The target was a DNA-binding protein from Limosilactobacillus.

Target sequence: MLNNDEEKIIKAIPEGAEHPRAMREVARLVGLDTRTVRAIVHDLNVKGYPIGASRHQPAGYFWATSDDELALALRPLASQTREIQRRLAGLRRAKAISKDEVLAEPTADDKKAKEA

Starting minibinder: MTEKEIDELFLEYYEAHAAFMDDPGKKAESDAAADKAISKVKAAHEAGEDVAPILGDALFDFQPFIDPDNEKWKALIALYEELEAS

The predicted pose of the binder on its target:
Amino acid sequence: MLNNDEEKIIKAIPEGAEHPRAMREVARLVGLDTRTVRAIVHDLNVKGYPIGASRHQPAGYFWATSDDELALALRPLASQTREIQRRLAGLRRAKAISKDEVLAEPTADDKKAKEA
Amino acid sequence: MTEKEIDELFLEYYEAHAAFMDDPGKKAESDAAADKAISKVKAAHEAGEDVAPILGDALFDFQPFIDPDNEKWKALIALYEELEAS
Repeated sequence: MLNNDEEKIIKAIPEGAEHPRAMREVARLVGLDTRTVRAIVHDLNVKGYPIGASRHQPAGYFWATSDDELALALRPLASQTREIQRRLAGLRRAKAISKDEVLAEPTADDKKAKEA
Repeated sequence: MTEKEIDELFLEYYEAHAAFMDDPGKKAESDAAADKAISKVKAAHEAGEDVAPILGDALFDFQPFIDPDNEKWKALIALYEELEAS
């Protein structure tokens, strides 16, 4: 369900990745500050609305109207998510070990030299 | 430094960065906007302000608008990591 600010933001965001609207202009049109606009766009994305970010002038928001544009909208968020997942996987493999124990172990270079 | 102040710095940067992405001759303007943000964050930190959370929020929010390989963007991330560690 959309609230009034969400409806205003959707109306202010143009269709098509070729015609993005700058974040400042969306904020001006709806009478909100830019930080609030970003928060609401996040919530709209969580609700499944296809709002993408364009890095080309004018950099800003667009409403995706095709599978290609939806892929553009997904790309930065998918990249960010993948990086967080890689860090989580590393931590899940990690063991609680003292820093002194880690630094006292031979490095790969030390082991390579001993094998030679 | 307030959330509004860092928001304006990052608004200036992402706009200048977009112009640079469309025109390689505008690199200096983009770098200057990023350097202004770096300088202001460092100054606030040296003044004793806890700026790491505000910088982290701005980095998270503006990431979709910035080329991840941009050297000044990487510098801002490195600054955030330095402030978190201190």

All structures and binding outcomes described here were predicted by computation, and none was measured in an experiment.

## Round 1: Ala18→Tyr

With Ala18→Tyr, in the binder's first helix, computed binding went down relative to the starting design, which remained the baseline. Alanine had rested against Gln57 in a target loop, whereas the tyrosine variant could not be placed reliably on the target. The ring may have needed more room than the loop allowed.

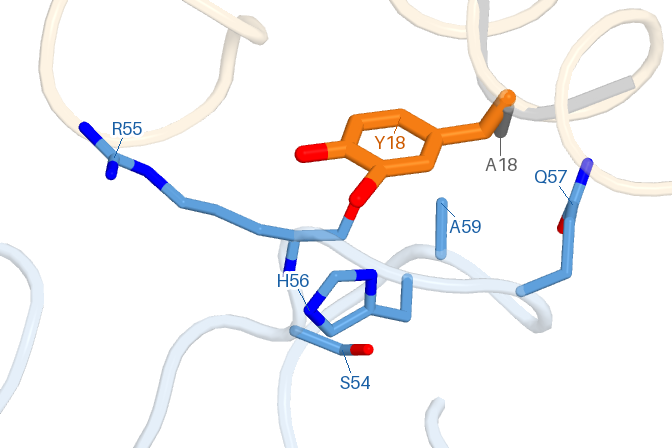
Ala18→Tyr beside target Arg55, His56, Gln57 and Ala59, with the old side chain gray, the new one orange and target residues blue. The close-ups each come from a single predicted structure, whose polar contacts are dashed; the discussion ignores those that don't recur across predictions.

## Round 2: Ala18→Trp

The swap Ala18→Trp underperformed the baseline in silico and was dropped. A broad indole replaced the methyl group that had met target Gln57, and the binding arrangement again became uncertain. Crowding was a plausible cause for both aromatic residues.

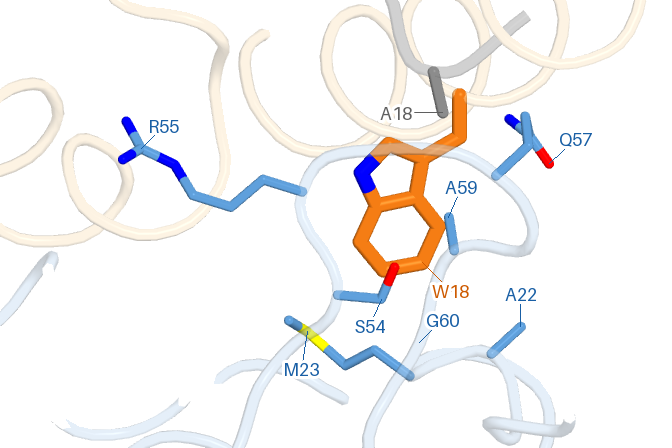
Ala18→Trp with nearby target residues, including Met23, Arg55, Gln57 and Ala59.

## Round 3: Ile66→Asp

Ile66→Asp, in the loop after the binder's third helix, greatly reduced predicted binding. Isoleucine had only grazed target Arg55, and although aspartate can pair with arginine, the variant yielded no dependable model of the complex. So faint an original contact did not explain so large a loss.

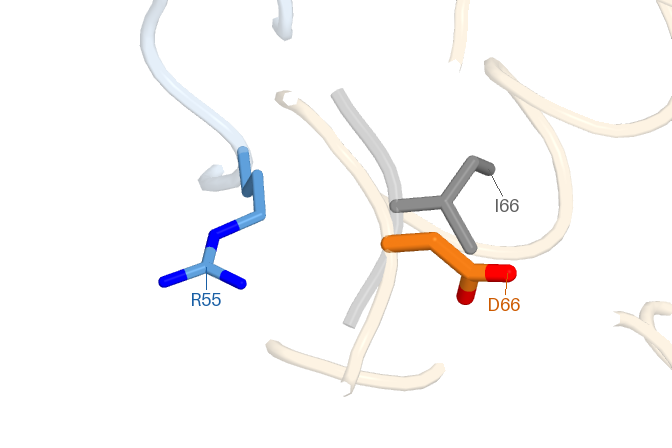
Ile66→Asp near target Arg55, with the variant superimposed on the earlier design's pose.

## Round 4: Ile77→Arg

Ile77→Arg, in the binder's fourth helix, improved predicted binding, and this variant became the baseline. Neither side chain kept a consistent contact with the target at this stage, so the contacts left the gain unexplained. Arginine generally tolerates exposure to water better than isoleucine, which may have contributed.

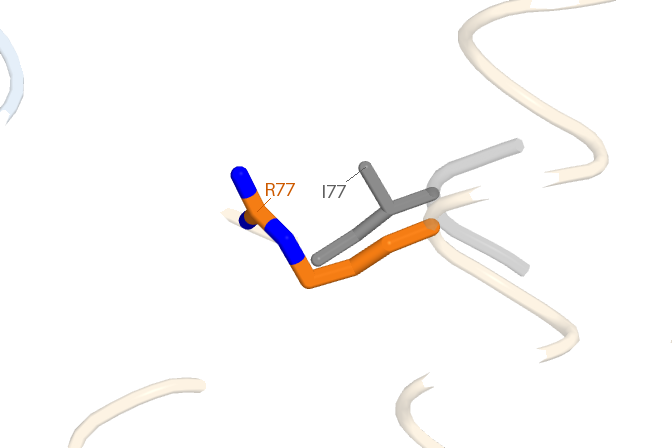
Ile77→Arg, with no target residue near enough to be drawn.

## Round 5: Glu84→Arg

After Glu84→Arg, near the end of the binder's fourth helix, predicted binding was essentially unchanged, and the swap was not kept. Glutamate had made only glancing contact with target Arg87, and arginine put a like charge near it. Elsewhere, binder Asp22 settled against target His56. Charge at this peripheral position seemed to matter little.

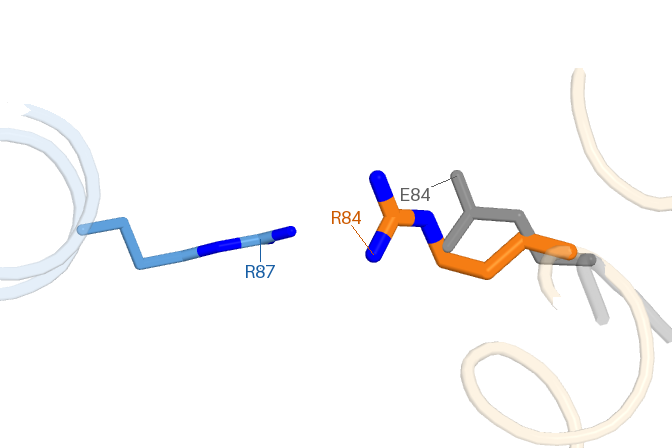
Glu84→Arg beside target Arg87.

## Round 6: Glu15→Gly

Glu15→Gly, in the binder's first helix, sent computed binding down. The glutamate's salt bridge to target Arg24 disappeared, and glycine offered no lasting contact in return, although binder Asp22 gained packing against target His56. The missing charge pair was the likely cause, perhaps compounded by glycine's tendency to loosen helices.

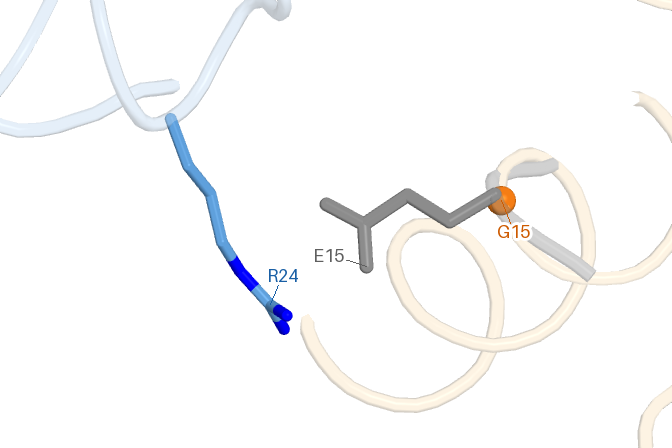
Glu15→Gly opposite target Arg24.

## Round 7: Asp7→His

The variant carrying Asp7→His, early in the first helix, underperformed in silico. Aspartate had formed a hydrogen bond to target Thr34 and a salt bridge to target Arg38; with histidine, the binder's placement was unresolved. A bulkier, mostly neutral ring was probably a poor substitute for a carboxylate beside this basic target helix.

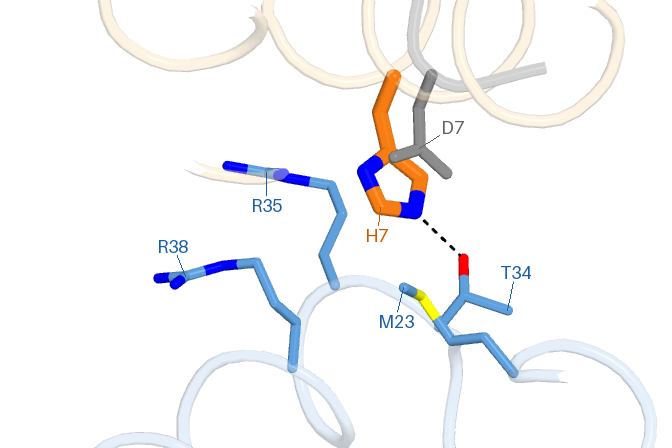
Asp7→His among target Met23, Thr34, Arg35 and Arg38.

## Round 8: Tyr14→Ile

With Tyr14→Ile, in the middle of the binder's first helix, computed binding went up sharply, and the swap joined Arg77 in the baseline. Tyrosine had lain against target Met23 and Ala59 and hydrogen-bonded to their backbones. Isoleucine kept only the packing against Ala59.

Other contacts shifted as well. Binder Asp7 exchanged its hydrogen bond to target Thr34 for a salt bridge to Arg35, while binder Ala18 and Ala19 gained contact with target His56 and Gln57, respectively. Binder Asp22 lost its packing against target Gln57, and binder Gln63 its hydrogen bond to target Gln80. The smaller side chain may have let the helix seat itself better, outweighing the hydrogen bonds given up.

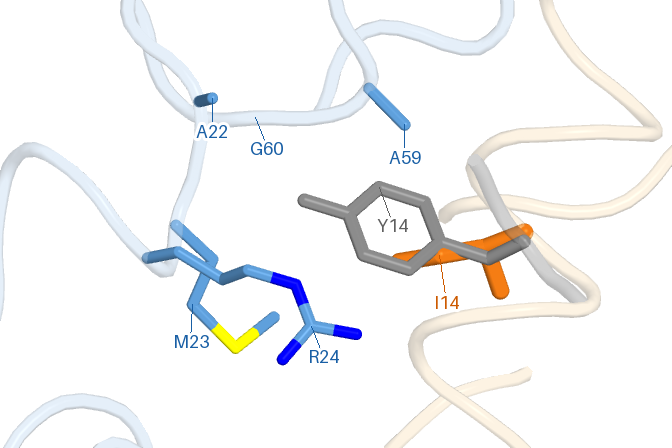
Tyr14→Ile with target Ala22, Met23, Arg24, Ala59 and Gly60.

## Round 9: Phe62→Leu

Phe62→Leu, in the binder's third helix, reduced predicted binding. Phenylalanine had spanned target Met23 and Arg38, but leucine reached only Arg38. Binder Ile14 and Ala19 also lost their respective contacts with target Ala59 and Gln57. Hydrophobic character alone was apparently insufficient without the ring's reach and flat face.

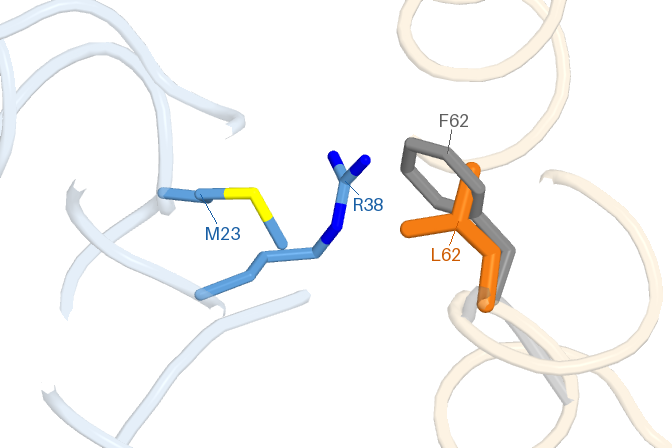
Phe62→Leu next to target Met23 and Arg38.

## Round 10: Ala19→Glu

Ala19→Glu, in the binder's first helix, performed on a par with the baseline in silico, and alanine was retained. Both side chains leaned on target Gln57, and the carboxylate added no new interaction. The position appeared to have room for a longer residue without rewarding it.

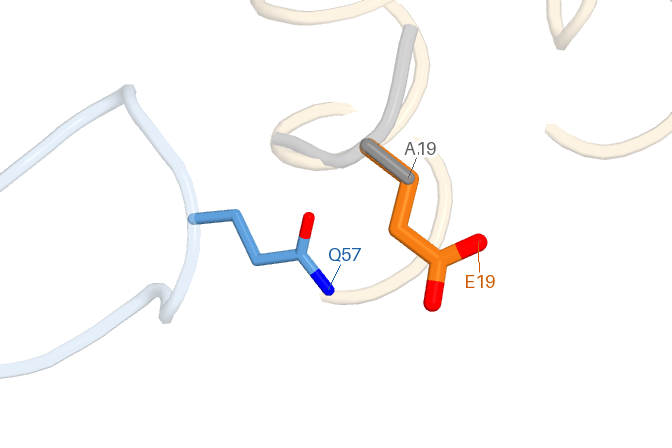
Ala19→Glu alongside target Gln57.

## Round 11: Glu15→Leu

Following Glu15→Leu in the binder's first helix, computed binding went down steeply. Glutamate had both lain along target Arg24 and paired with its charge, whereas the leucine variant had no well-defined placement. Because leucine suits helices, this result suggested that the loss with glycine had also involved the missing carboxylate.

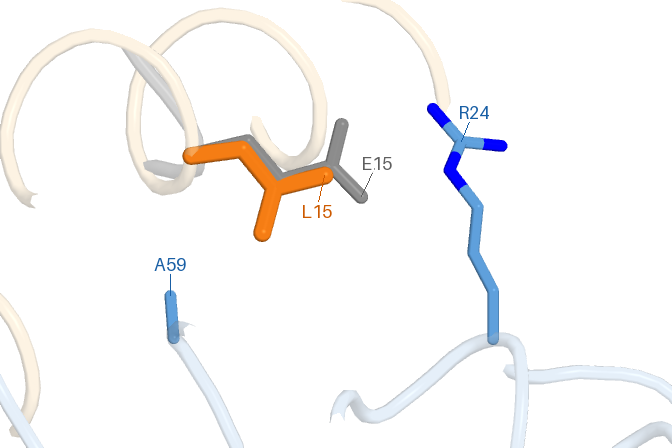
Glu15→Leu near target Arg24 and Ala59, with the variant overlaid on the earlier design's pose.

## Round 12: Phe65→Lys

Phe65→Lys, at the end of the binder's third helix, underperformed by a wide margin in silico. The phenyl ring had nestled against target Met23, Ala53, Ala59, Gly60 and Tyr61. No trustworthy arrangement emerged with lysine, probably because it could not cover this largely nonpolar patch without burying a charge.

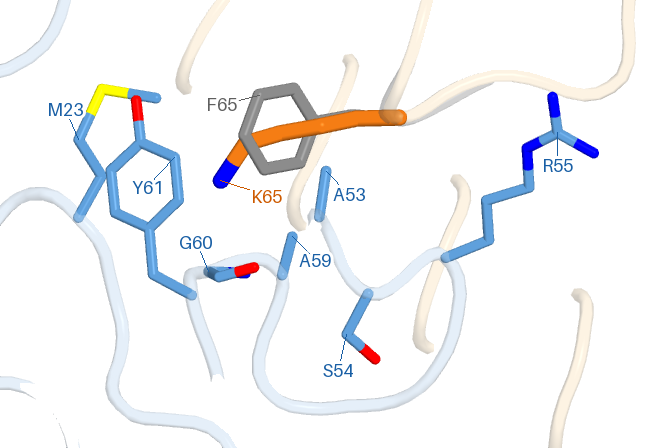
Phe65→Lys near target Met23, Ala53, Ala59, Gly60 and Tyr61, with the variant laid onto the earlier design's pose.

## Round 13: Ala18→Leu

With Ala18→Leu in the binder's first helix, predicted binding was reduced. Leucine touched target Arg55 as well as alanine's partners, His56, Gln57 and Ala59. However, binder Ile14 and Ala19 lost their packing against that loop, and binder Asp22 traded a hydrogen bond to target His56 for one to Gln57. The added bulk seemed to gain contact at its neighbors' expense.

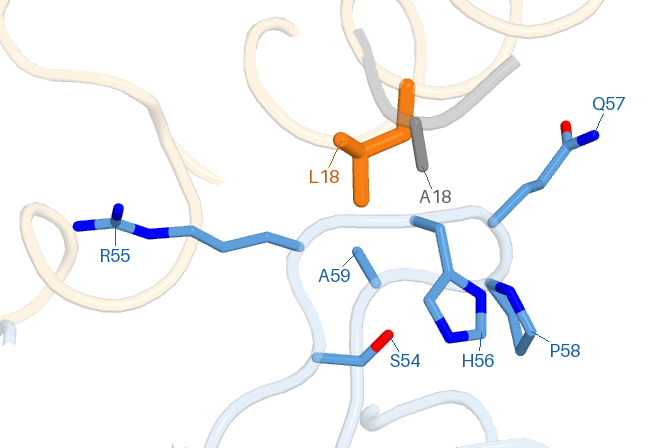
Ala18→Leu against the target stretch from Ser54 to Ala59.

## Round 14: Ala18→Glu

Ala18→Glu, at the same binder position, drove computed binding far down. Alanine's fit against target His56, Gln57 and Ala59 gave way to a complex too uncertain to interpret. Glutamate may have combined crowding with the cost of stripping water from a charged group.

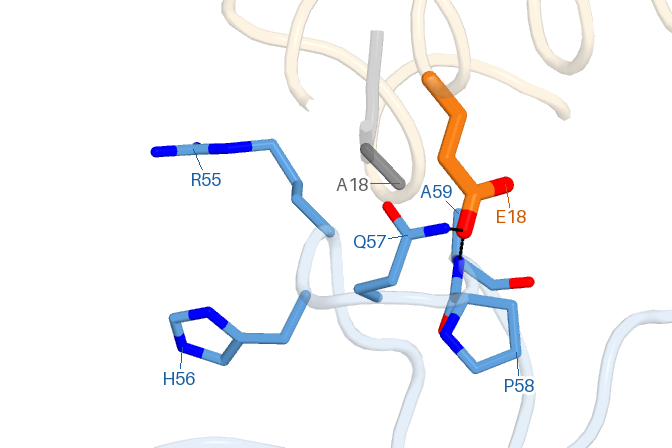
Ala18→Glu beside the target loop from Arg55 to Ala59.

## Round 15: Glu12→Asp

Glu12→Asp, in the binder's first helix, outperformed the baseline in silico and was carried forward. Glutamate had merely brushed target Arg24, whereas aspartate formed a salt bridge with it. Since the charge was the same, the shorter side chain presumably held its carboxylate in a more useful position.

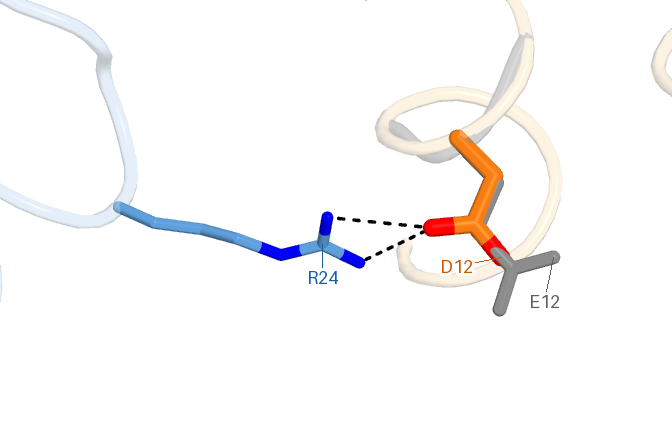
Glu12→Asp next to target Arg24.

## Round 16: Ile14→Ala

Ile14→Ala, in the binder's first helix, reduced predicted binding. Alanine scarcely reached target Ala59, where isoleucine had rested. Among other shifts, binder Asp7 regained its hydrogen bond to target Thr34 but lost its salt bridge to Arg35, binder Met21 parted from target His56, and binder Gln63 lost its hydrogen bond to the backbone of target Pro76. Taken with tyrosine, alanine suggested that an intermediate size suited position 14.

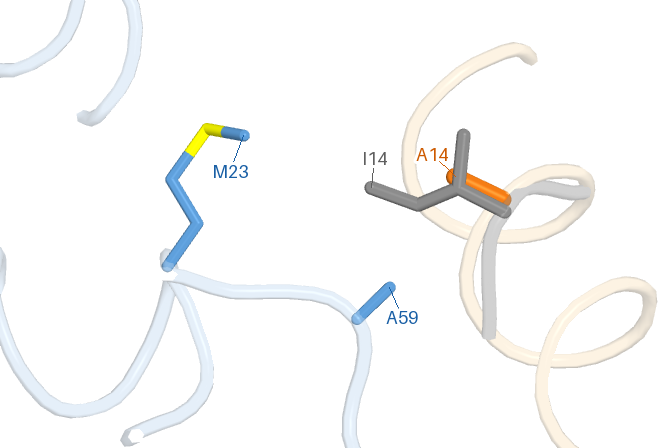
Ile14→Ala with target Met23 and Ala59.

## Round 17: Ala18→Gln

After Ala18→Gln in the binder's first helix, predicted binding was much reduced. Glutamine hydrogen-bonded to the backbones of target Arg55 and Ala59 and added contact with Pro58, but gave up alanine's contact with His56. Target His56 also lost its packing with binder Met21 and its hydrogen bond to binder Asp22, while binder Ile14 left target Ala59. The new bonds apparently could not repay the disturbance to the surrounding fit.

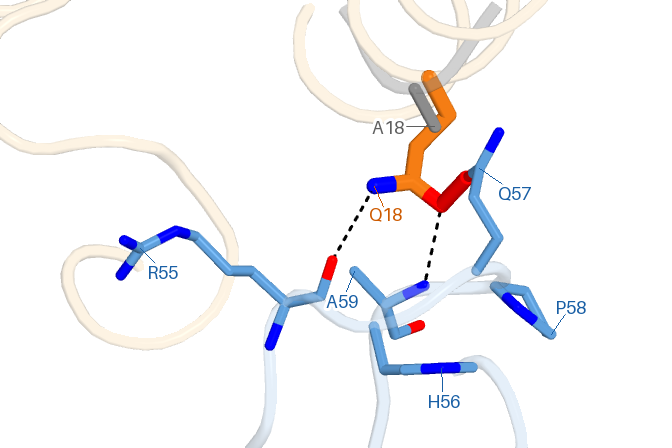
Ala18→Gln at the target loop from Arg55 to Ala59, with the old binder superimposed on the new pose.

## Round 18: Phe60→Met

Phe60→Met, in the binder's third helix, left computed binding about level and was not adopted. Phenylalanine had pressed against target Gln80, whereas methionine met that residue through a backbone hydrogen bond. The aromatic ring seemed dispensable here.

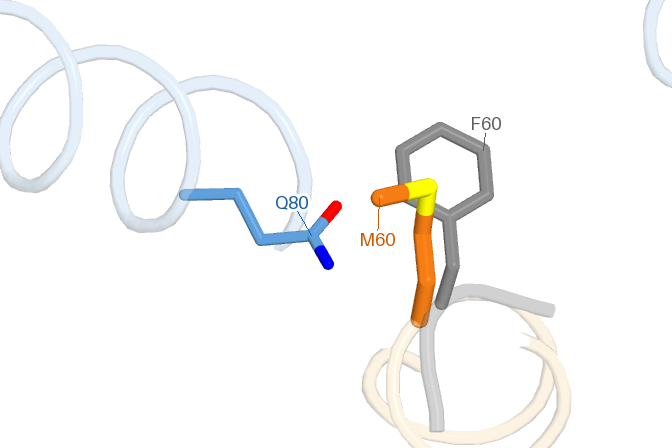
Phe60→Met beside target Gln80.

## The resulting design

The best design carried Glu12→Asp/Tyr14→Ile/Ile77→Arg and far outperformed the start in silico. Its interface was predicted with confidence and included a salt bridge from binder Arg77 to target Glu83, which had not been evident when that swap was made.

Final sequence: MTEKEIDELFLDYIEAHAAFMDDPGKKAESDAAADKAISKVKAAHEAGEDVAPILGDALFDFQPFIDPDNEKWKALRALYEELEAS

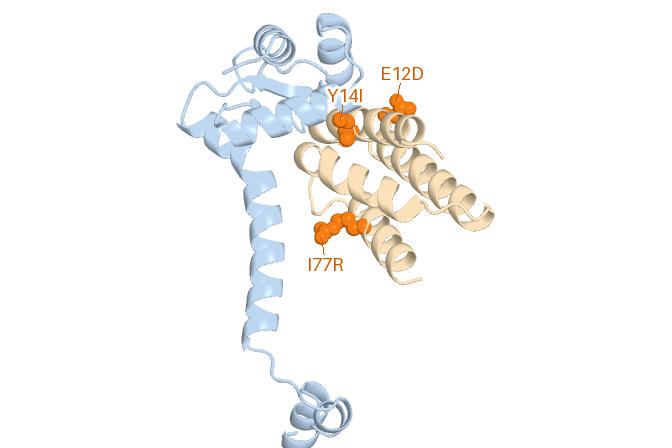
The whole final complex, with the target pale blue, the binder pale orange and the side chains that differ from the start as orange spheres.

## What the target wanted

The predictions favored acidic binder residues facing the target's arginines: Glu8, Asp12 and Glu15 at Arg24, Glu3 and Asp7 at Arg35, and Asp7 and Asp61 at Arg38. Length mattered along with charge, as aspartate was preferred at position 12. Arginine was preferred to isoleucine at binder position 77, within reach of target Glu83.

For packing, the predictions favored phenylalanine at binder position 65, on the nonpolar patch around target Met23 and Tyr61, and at position 62, against target Arg38. The target loop from His56 to Ala59 was best matched by a medium-sized hydrophobic residue at binder position 14 and alanine at 18, with binder Met21 and Asp22 engaging His56. Binder positions 19, 60 and 84 tolerated the single alternative tried at each.

The changes to avoid, according to the predictions, were enlarging binder Ala18, removing the acids at 7 or 15, trimming Ile14 or Phe62, and introducing lysine at 65 or aspartate at 66. Extra contacts at one residue were a poor guide to predicted binding when its neighbors lost theirs.